User: The target is the RNA polymerase sigma factor 54 core-binding domain-containing protein from Rhizobacter sp. Root404.

Target sequence: MHAHLRAQAERLPLPEAERTLVGTIIDALDDDGYFRQDLADVAARAGLDLERDYFELNTALRLVQSLQPAGVGARTLAESALLQMRRRVRGAAARRASPGSTRDPR

Starting minibinder: SMFDLSPAETKEFKGHLIDFFVDMGAEEDKAKIAKAETAREFFDIMMSYGKRNGVADEMFEGLFDLVSAIRAQHAAQ

The predicted pose of the binder on its target:
């Protein structure tokens, strides 16, 4: 799981500071890909402060949640289902909107 | 029934659907969810969105999975 996510993150065109935060979030995931740790504790281990750095840390979590597989980085089972639903609905809408149908490389 | 949710489960369902429409940029549908109070109303709004966008089947499957996950979480508490 973690190596797969790191490989995907390496392909993103991120500034080094943002890449470091994404890596910190990936490292904090459990073996099933859930983000179960307290974001404040994760921030502190990275030398950051959740109150001061909240936007950057939350953005990093959202970037991890955009990776494959759908639902990765979810904090709860319900958040995982929501992320998967959103991905599924967006993918189907894109396929129906594109008459050429060369889409959705998955 | 997928509409037999507790008040706590219903509140969580609503919150997730608001998040869904925020992410989709669908302000009108977000406002409809915010005004609604019951799981049946939420379902009808989501299915109307799915039908208008040609993704009704995907929407139904996603809603079923979301409600199932909410129930599983609350059953474990």
């Amino acid at each position: 799981m973690h190596a797969h996510l790191r490989a995907q993150a390496e392909r993103l065109p991120l500034p080094e500071a943002e890449r470091t935060l994404v890596g910190t979030i990936i490292d904090a995931l459990d073996d099933d890909g859930y983000f179960r740790q307290d974001l404040a504790d994760v921030a502190a281990r990275a030398g950051l402060d959740l109150e001061r750095d909240y936007f950057e840390l939350n953005t990093a979590l959202r970037l991890v949640q955009s990776l494959q597989p759908a639902g990765v980085g979810a904090r709860t089972l319900a958040e995982s289902a929501l992320l998967q639903m959103r991905r599924r609905v967006r993918g189907a809408a894109a396929r129906r909107a594109s008459p050429g149908s060369t889409r959705d490389p998955r | 029934s997928m509409f037999d949710l507790s008040p706590a489960e219903t509140k969580e369902f609503k919150g997730h659907l608001i998040d869904f429409f925020v992410d989709m940029g669908a302000e009108e549908d977000k406002a409809k969810i915010a005004k609604a109070e019951t799981a049946r109303e939420f379902f009808d709004i989501m299915m109307s969105y799915g039908k208008r966008n040609g993704v009704a089947d995907e929407m139904f499957e996603g809603l079923f999975d979301l409600v199932s996950a909410i129930r599983a979480q609350h059953a474990a508490q």

All structures and binding outcomes here come from computation, not measurement.

What happens with D23E/N53Q/G62W? The binder's D23 forms salt bridges with target R86 and R90, N53 has no consistent partner, and G62 grazes target M85 and R88.

Reply: This mutant ranks far worse, so the starting design remains the incumbent. It cannot be placed reliably on the target. Tryptophan may crowd the space beside the glycine, but the three mutations cannot be judged separately.

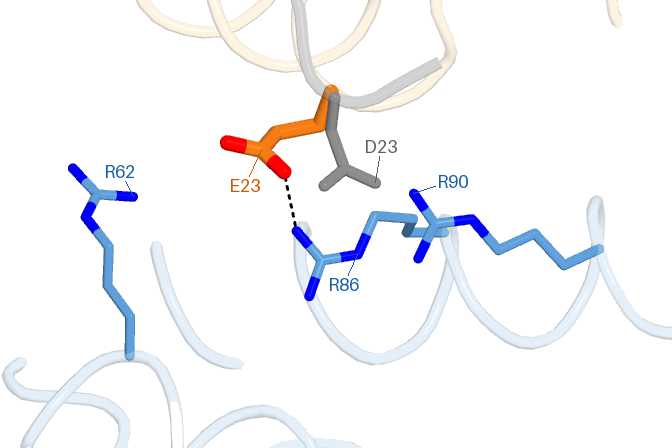
D23E near target R62, R86 and R90, with the old side chain gray, the new one orange and target residues blue. Throughout, dashed lines are the polar contacts of just the one model drawn; some don't hold up in repeat predictions, and the text doesn't count them.

User: What about F60R? F60, in the binder's helix 4, makes no lasting contact with the target.

Reply: Predicted affinity is higher, and F60R becomes the incumbent. R60 has no regular partner on the target either, so the contacts leave the gain unexplained.

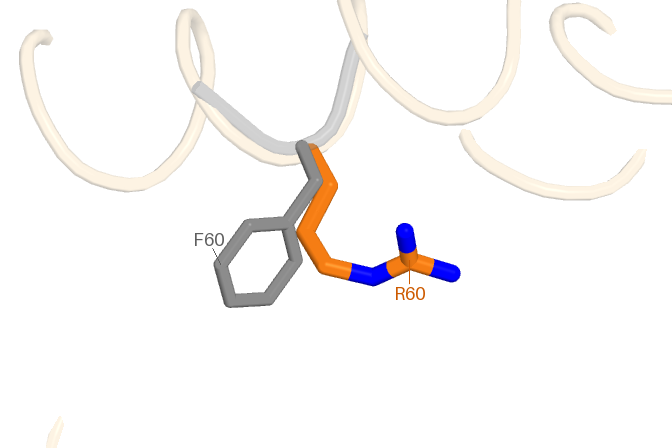
F60R, with no target residue near enough to draw.

User: E58, on the same helix, rests against target A92 and forms a salt bridge with R96. How does E58Q fare?

Reply: The modelled interaction gets much weaker, and E58 stays. Q58 lies against target R88 and A92, but the salt bridge is gone, as is binder Q73's hydrogen bond to the target's L77 backbone. Glutamine is close to glutamate in size, so the negative charge probably matters among these arginines.

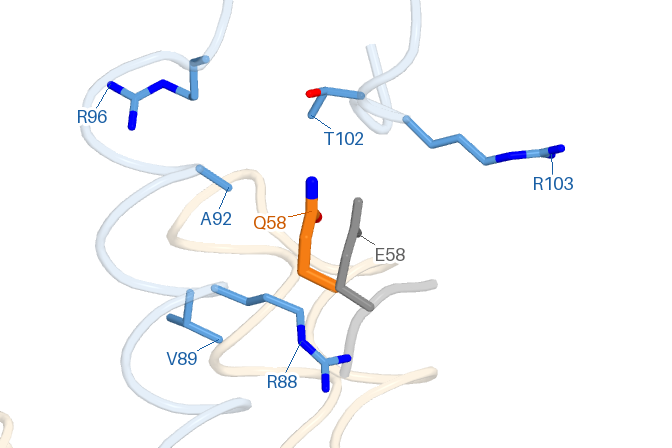
E58Q with target R88, V89, A92, R96, T102 and R103.

User: And H16W/F20T, in helix 1? H16 touches target A78, E79 and L82, while F20 covers L82, M85 and R86.

Reply: The pair ranks worse and is dropped. W16 keeps the same neighbors, but T20 reaches only R86, with which it forms a hydrogen bond. Binder D23 loses its salt bridge to R86 and its backbone hydrogen bond to R90. Despite added contacts from helix 4, removing the ring from L82 and M85 may be costly, though W16 could also be responsible.

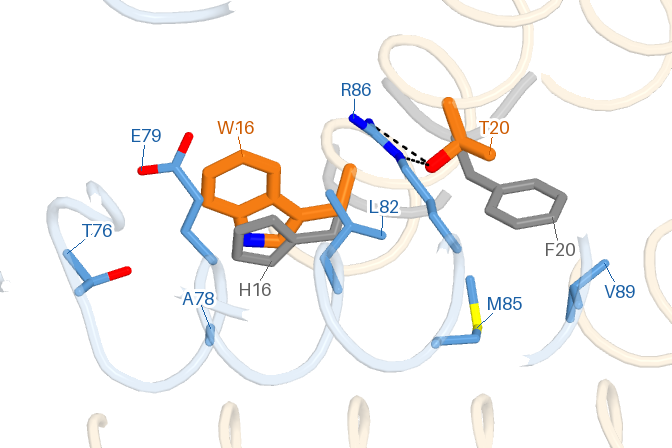
H16W/F20T with target T76, A78, E79, L82, M85, R86 and V89.

User: L63 in helix 4 leans on target M85. What does L63F do?

Reply: Predicted affinity is about the same, and the incumbent stands. F63 only brushes M85, while binder M46 picks up that residue and F20 reaches target V89, perhaps compensating.

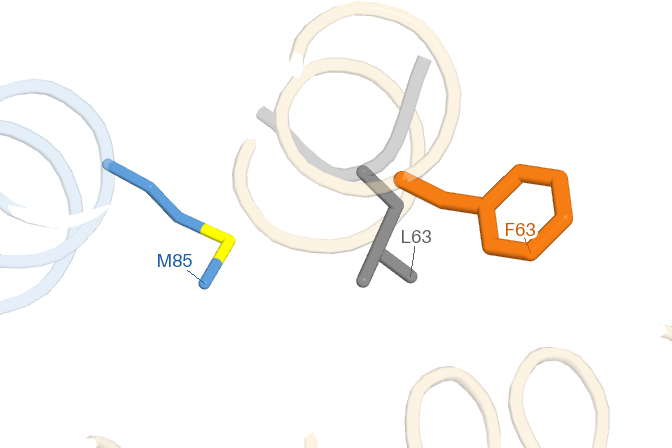
L63F beside target M85.

User: Suppose that leucine against M85 turns polar, as L63Q?

Reply: Again the ranking hardly moves, and L63 is retained. Q63 has little contact with M85, which binder M46 once more takes up. With aromatic and polar replacements both tolerated, this position seems undemanding.

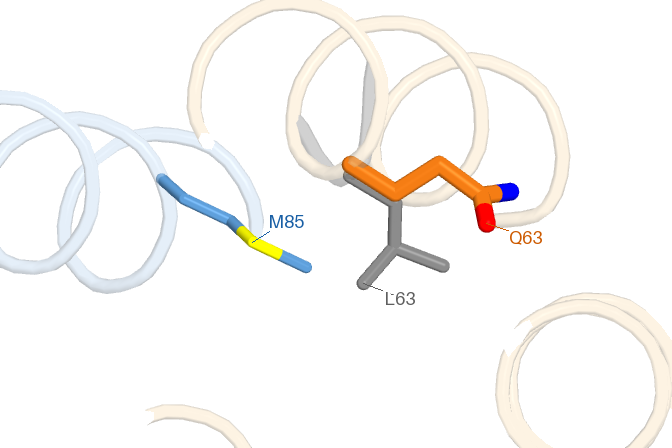
L63Q beside target M85.

User: V55, early in helix 4, sits against target A92 and A93. How does V55E do?

Reply: It is strongly disfavored by the calculation and is discarded. No dependable binding arrangement emerges. Two alanines offer a small nonpolar surface that likely suits a compact hydrophobic side chain and cannot satisfy a carboxylate.

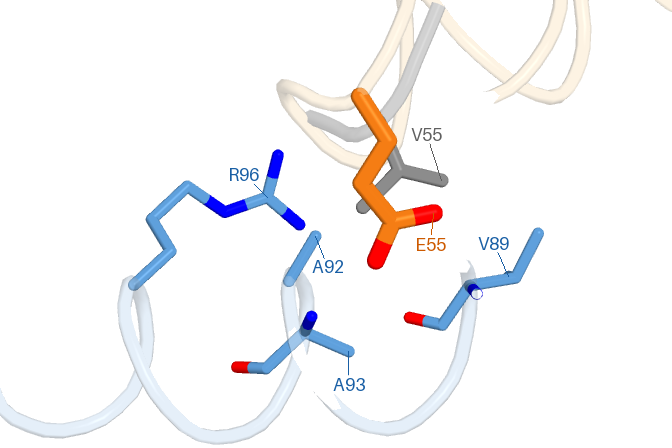
V55E with target V89, A92, A93 and R96.

User: What of F20W/L66I/A69E? F20 covers target L82, M85 and R86; in helix 4, L66 touches A78, and A69 touches L77 and A78.

Reply: Predicted affinity is far lower, leaving the incumbent in place. The binder docks differently: W20 contacts target A81, L82 and M85 and hydrogen-bonds to the A81 backbone, I66 moves to M85 and R86, and E69 meets V89 and pairs with R90. The original fit apparently cannot accommodate this combination, and a new salt bridge does not make up for it.

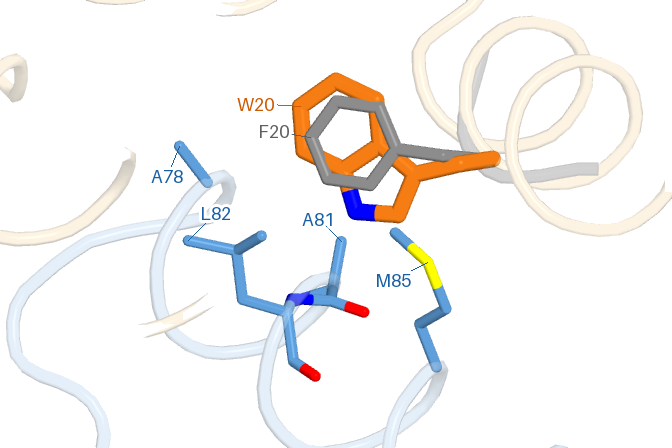
F20W with target A78, A81, L82 and M85, the old binder overlaid on the new pose.

User: How about H16L/H74F? H16 lies against target A78, E79 and L82, and H74 has no stable target contact.

Reply: The modelled interaction gets stronger, making this mutant the incumbent. L16 contacts A78 and L82, while F74 stays off the interface. Helix 4 adjusts: M59 reaches target V89, L66 trades A78 for L82, and Q73 gains a hydrogen bond to T76, though A69 and Q73 each give up a contact. Leucine plausibly suits the nonpolar patch better than histidine, but its effect is not separated from that of H74F.

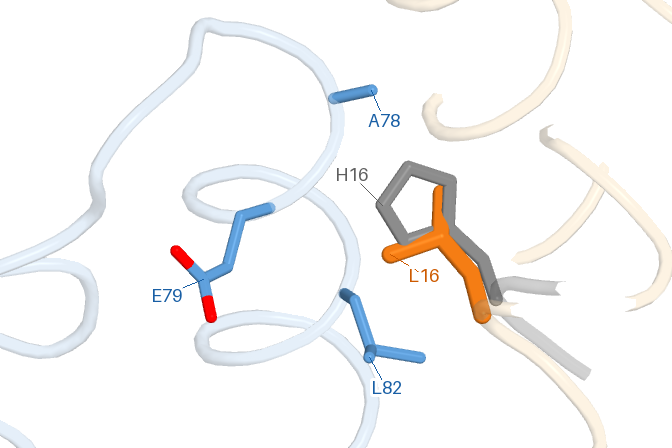
H16L with target A78, E79 and L82.

User: Next is D19Q/D23S/R40E. In the incumbent, D19 forms a salt bridge with target R62, D23 pairs with R86 and R90, and R40 in helix 3 has no regular partner.

Reply: This ranks better, and all three mutations carry forward. Q19 lies along target R62 and L82 and hydrogen-bonds to E79. S23 hydrogen-bonds to R86 and keeps the backbone bond to R90, binder M24 gains contact with R86, and E40 makes no consistent contact. Neutral polar groups seem able to replace these salt bridges, although no single mutation can be credited.

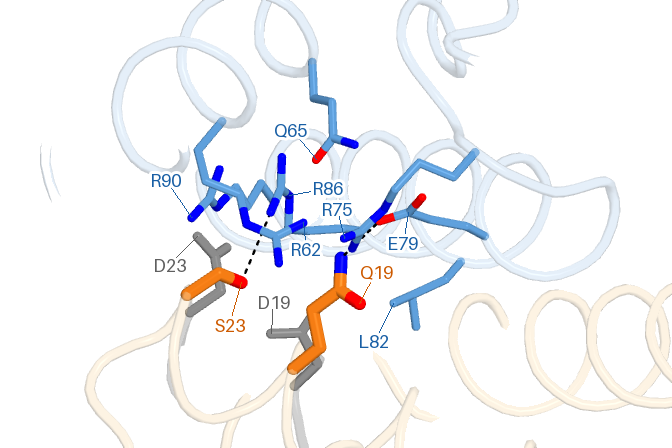
D19Q/D23S with target R62, Q65, R75, E79, L82, R86 and R90.

User: What about S23D/V55F/G62M? S23 hydrogen-bonds to target R86 and, through its backbone, R90; V55 rests on A92 and A93; and G62 skims M85 and R88.

Reply: The calculation disfavors it, so none is kept. D23 forms salt bridges with target R62 and R86, F55 shifts to V89 and A92, and M62 contacts M85 and R88. Meanwhile, binder L16 and Q19 both lose target E79. The bulkier side chains may disturb the seating of the helices, but the cause is not isolated.

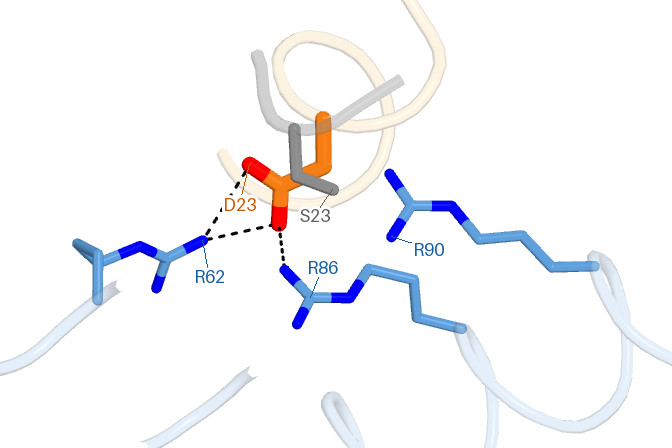
S23D with target R62, R86 and R90.

User: L16 now touches target A78, E79 and L82. What happens with L16V?

Reply: Predicted affinity drops sharply, and leucine stays. V16 reaches only L82. Other binder residues move onto A78, but M59 loses target V89 and L66 loses L82. Valine's shorter side chain, branched next to the backbone, probably fits this patch poorly.

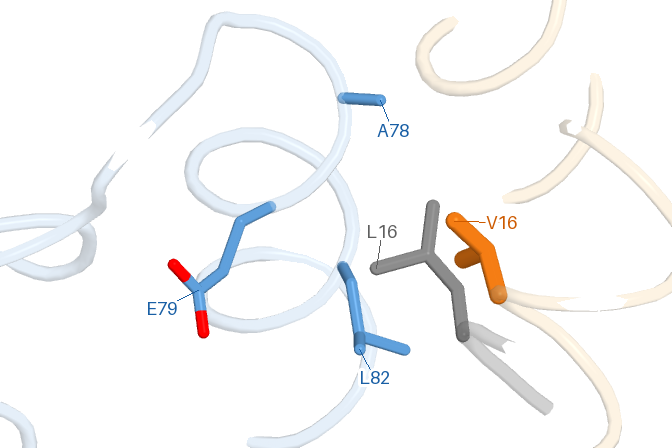
L16V with target A78, E79 and L82.

User: Binder D65, in helix 4, makes a salt bridge with target R88. And with D65W?

Reply: The modelled interaction is essentially unchanged, as is the incumbent. W65 just grazes target A81; the salt bridge disappears, along with Q73's hydrogen bond to the L77 backbone. This charge pair appears more dispensable than that of E58.

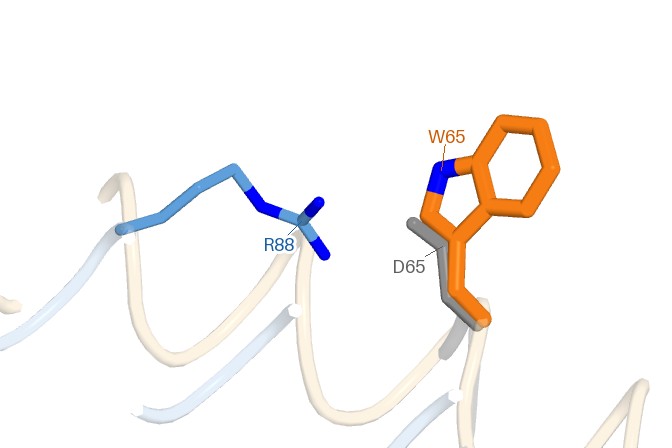
D65W beside target R88.

User: How does F20W/G62F/Q73E fare? F20 covers target L82, M85 and R86, G62 sits lightly by M85 and R88, and Q73 hydrogen-bonds to T76 and the backbone of L77 and A78.

Reply: It ranks far worse and is set aside. The binder shifts, with W20 extending to target V89 and hydrogen-bonding to the L82 backbone, and F62 contacting A81, L82 and M85. E73 keeps only the bond to A78, L16 loses A78 and E79, and Q19 loses its bond to E79. Two larger rings may displace the helices, though the change at 73 could contribute.

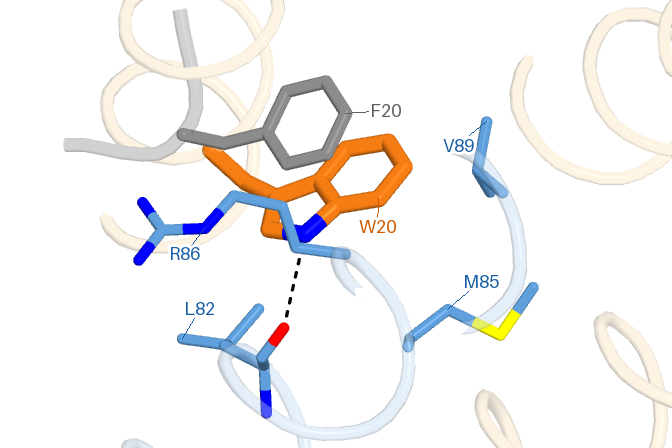
F20W with target L82, M85, R86 and V89.

User: Q19 lies against target R62 and L82 and hydrogen-bonds to E79. What does Q19Y do?

Reply: The calculation favors it, and it takes over as the incumbent. Y19 spreads across target R62, E79, L82 and L83 and hydrogen-bonds to Q65, while binder M24 lets go of R86. Tyrosine likely suits this mixed surface because its ring covers nonpolar atoms while its hydroxyl reaches a polar partner.

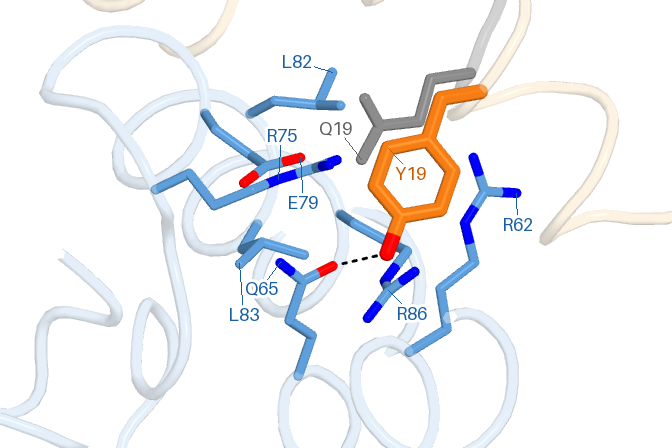
Q19Y with target R62, Q65, R75, E79, L82, L83 and R86.

User: And Y19H, replacing the tyrosine that spans those four target residues and bonds to Q65?

Reply: The modelled interaction gets weaker, so Y19 remains. H19 hydrogen-bonds to target R62 and touches L82, but misses E79, L83 and Q65. Binder M24 regains R86, yet the smaller ring seems to lack the necessary reach.

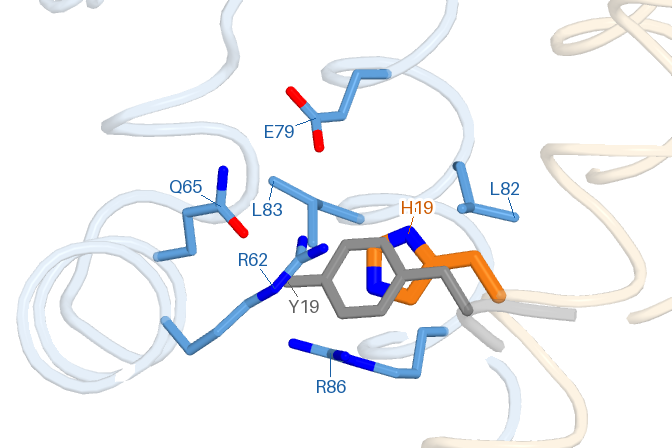
Y19H with target R62, Q65, E79, L82, L83 and R86.

User: What about L16I, at the leucine resting on target A78, E79 and L82?

Reply: Predicted affinity is much lower, and the incumbent holds. I16 touches the same three residues, but binder M59 loses target V89, and L66 slips from A81 and L82 to A78. Isoleucine, like valine, branches at the beta carbon, and both disturb the same helix 4 contacts, suggesting that shape matters here beyond hydrophobicity.

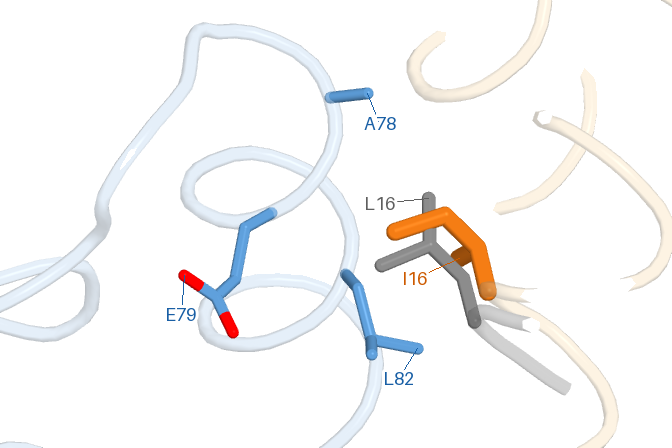
L16I with target A78, E79 and L82.

User: Which design is best overall, and what does this target want?

Reply: The best carries H16L/D19Y/D23S/R40E/F60R/H74F. It ranks far better than the start, with a confidently predicted interface.

Final sequence: SMFDLSPAETKEFKGLLIYFFVSMGAEEDKAKIAKAETAEEFFDIMMSYGKRNGVADEMREGLFDLVSAIRAQFAAQ

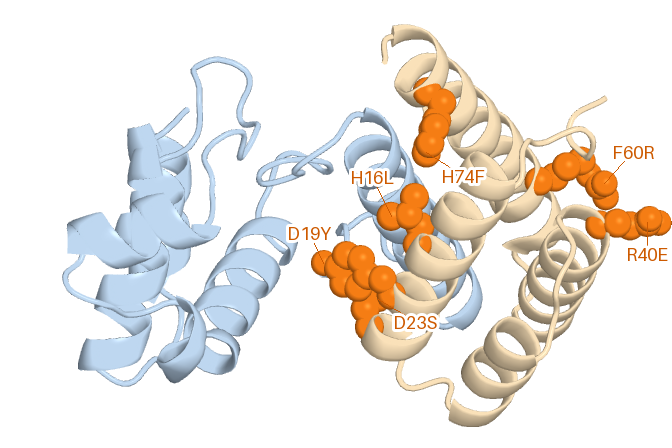
The final complex, with the target pale blue, the binder pale orange and side chains that differ from the start as orange spheres.

The predictions favor two binder helices covering the target's nonpolar residues from L77 to A93, with polar contacts around the edges. On helix 1, they prefer leucine at 16 against target A78 and L82, and tyrosine at 19 reaching L83 and Q65. The best design also keeps F20 over L82 and M85, and a small, polar S23 by R86.

On helix 4, they favor a compact hydrophobic residue at 55 against target A92 and A93, and a negative charge at 58 near R96. Binder M59, L66, A69 and Q73 complete the contact, though none is tested alone. Positions 63 and 65 tolerate the replacements tried, and arginine at 60 is favored without a lasting contact.

The changes to avoid, by these predictions, are beta-branched residues at 16, histidine in place of Y19, glutamate at 55 and neutralizing E58. Replacing F20 or enlarging G62 is also disfavored every time, although only ever in combination with other mutations.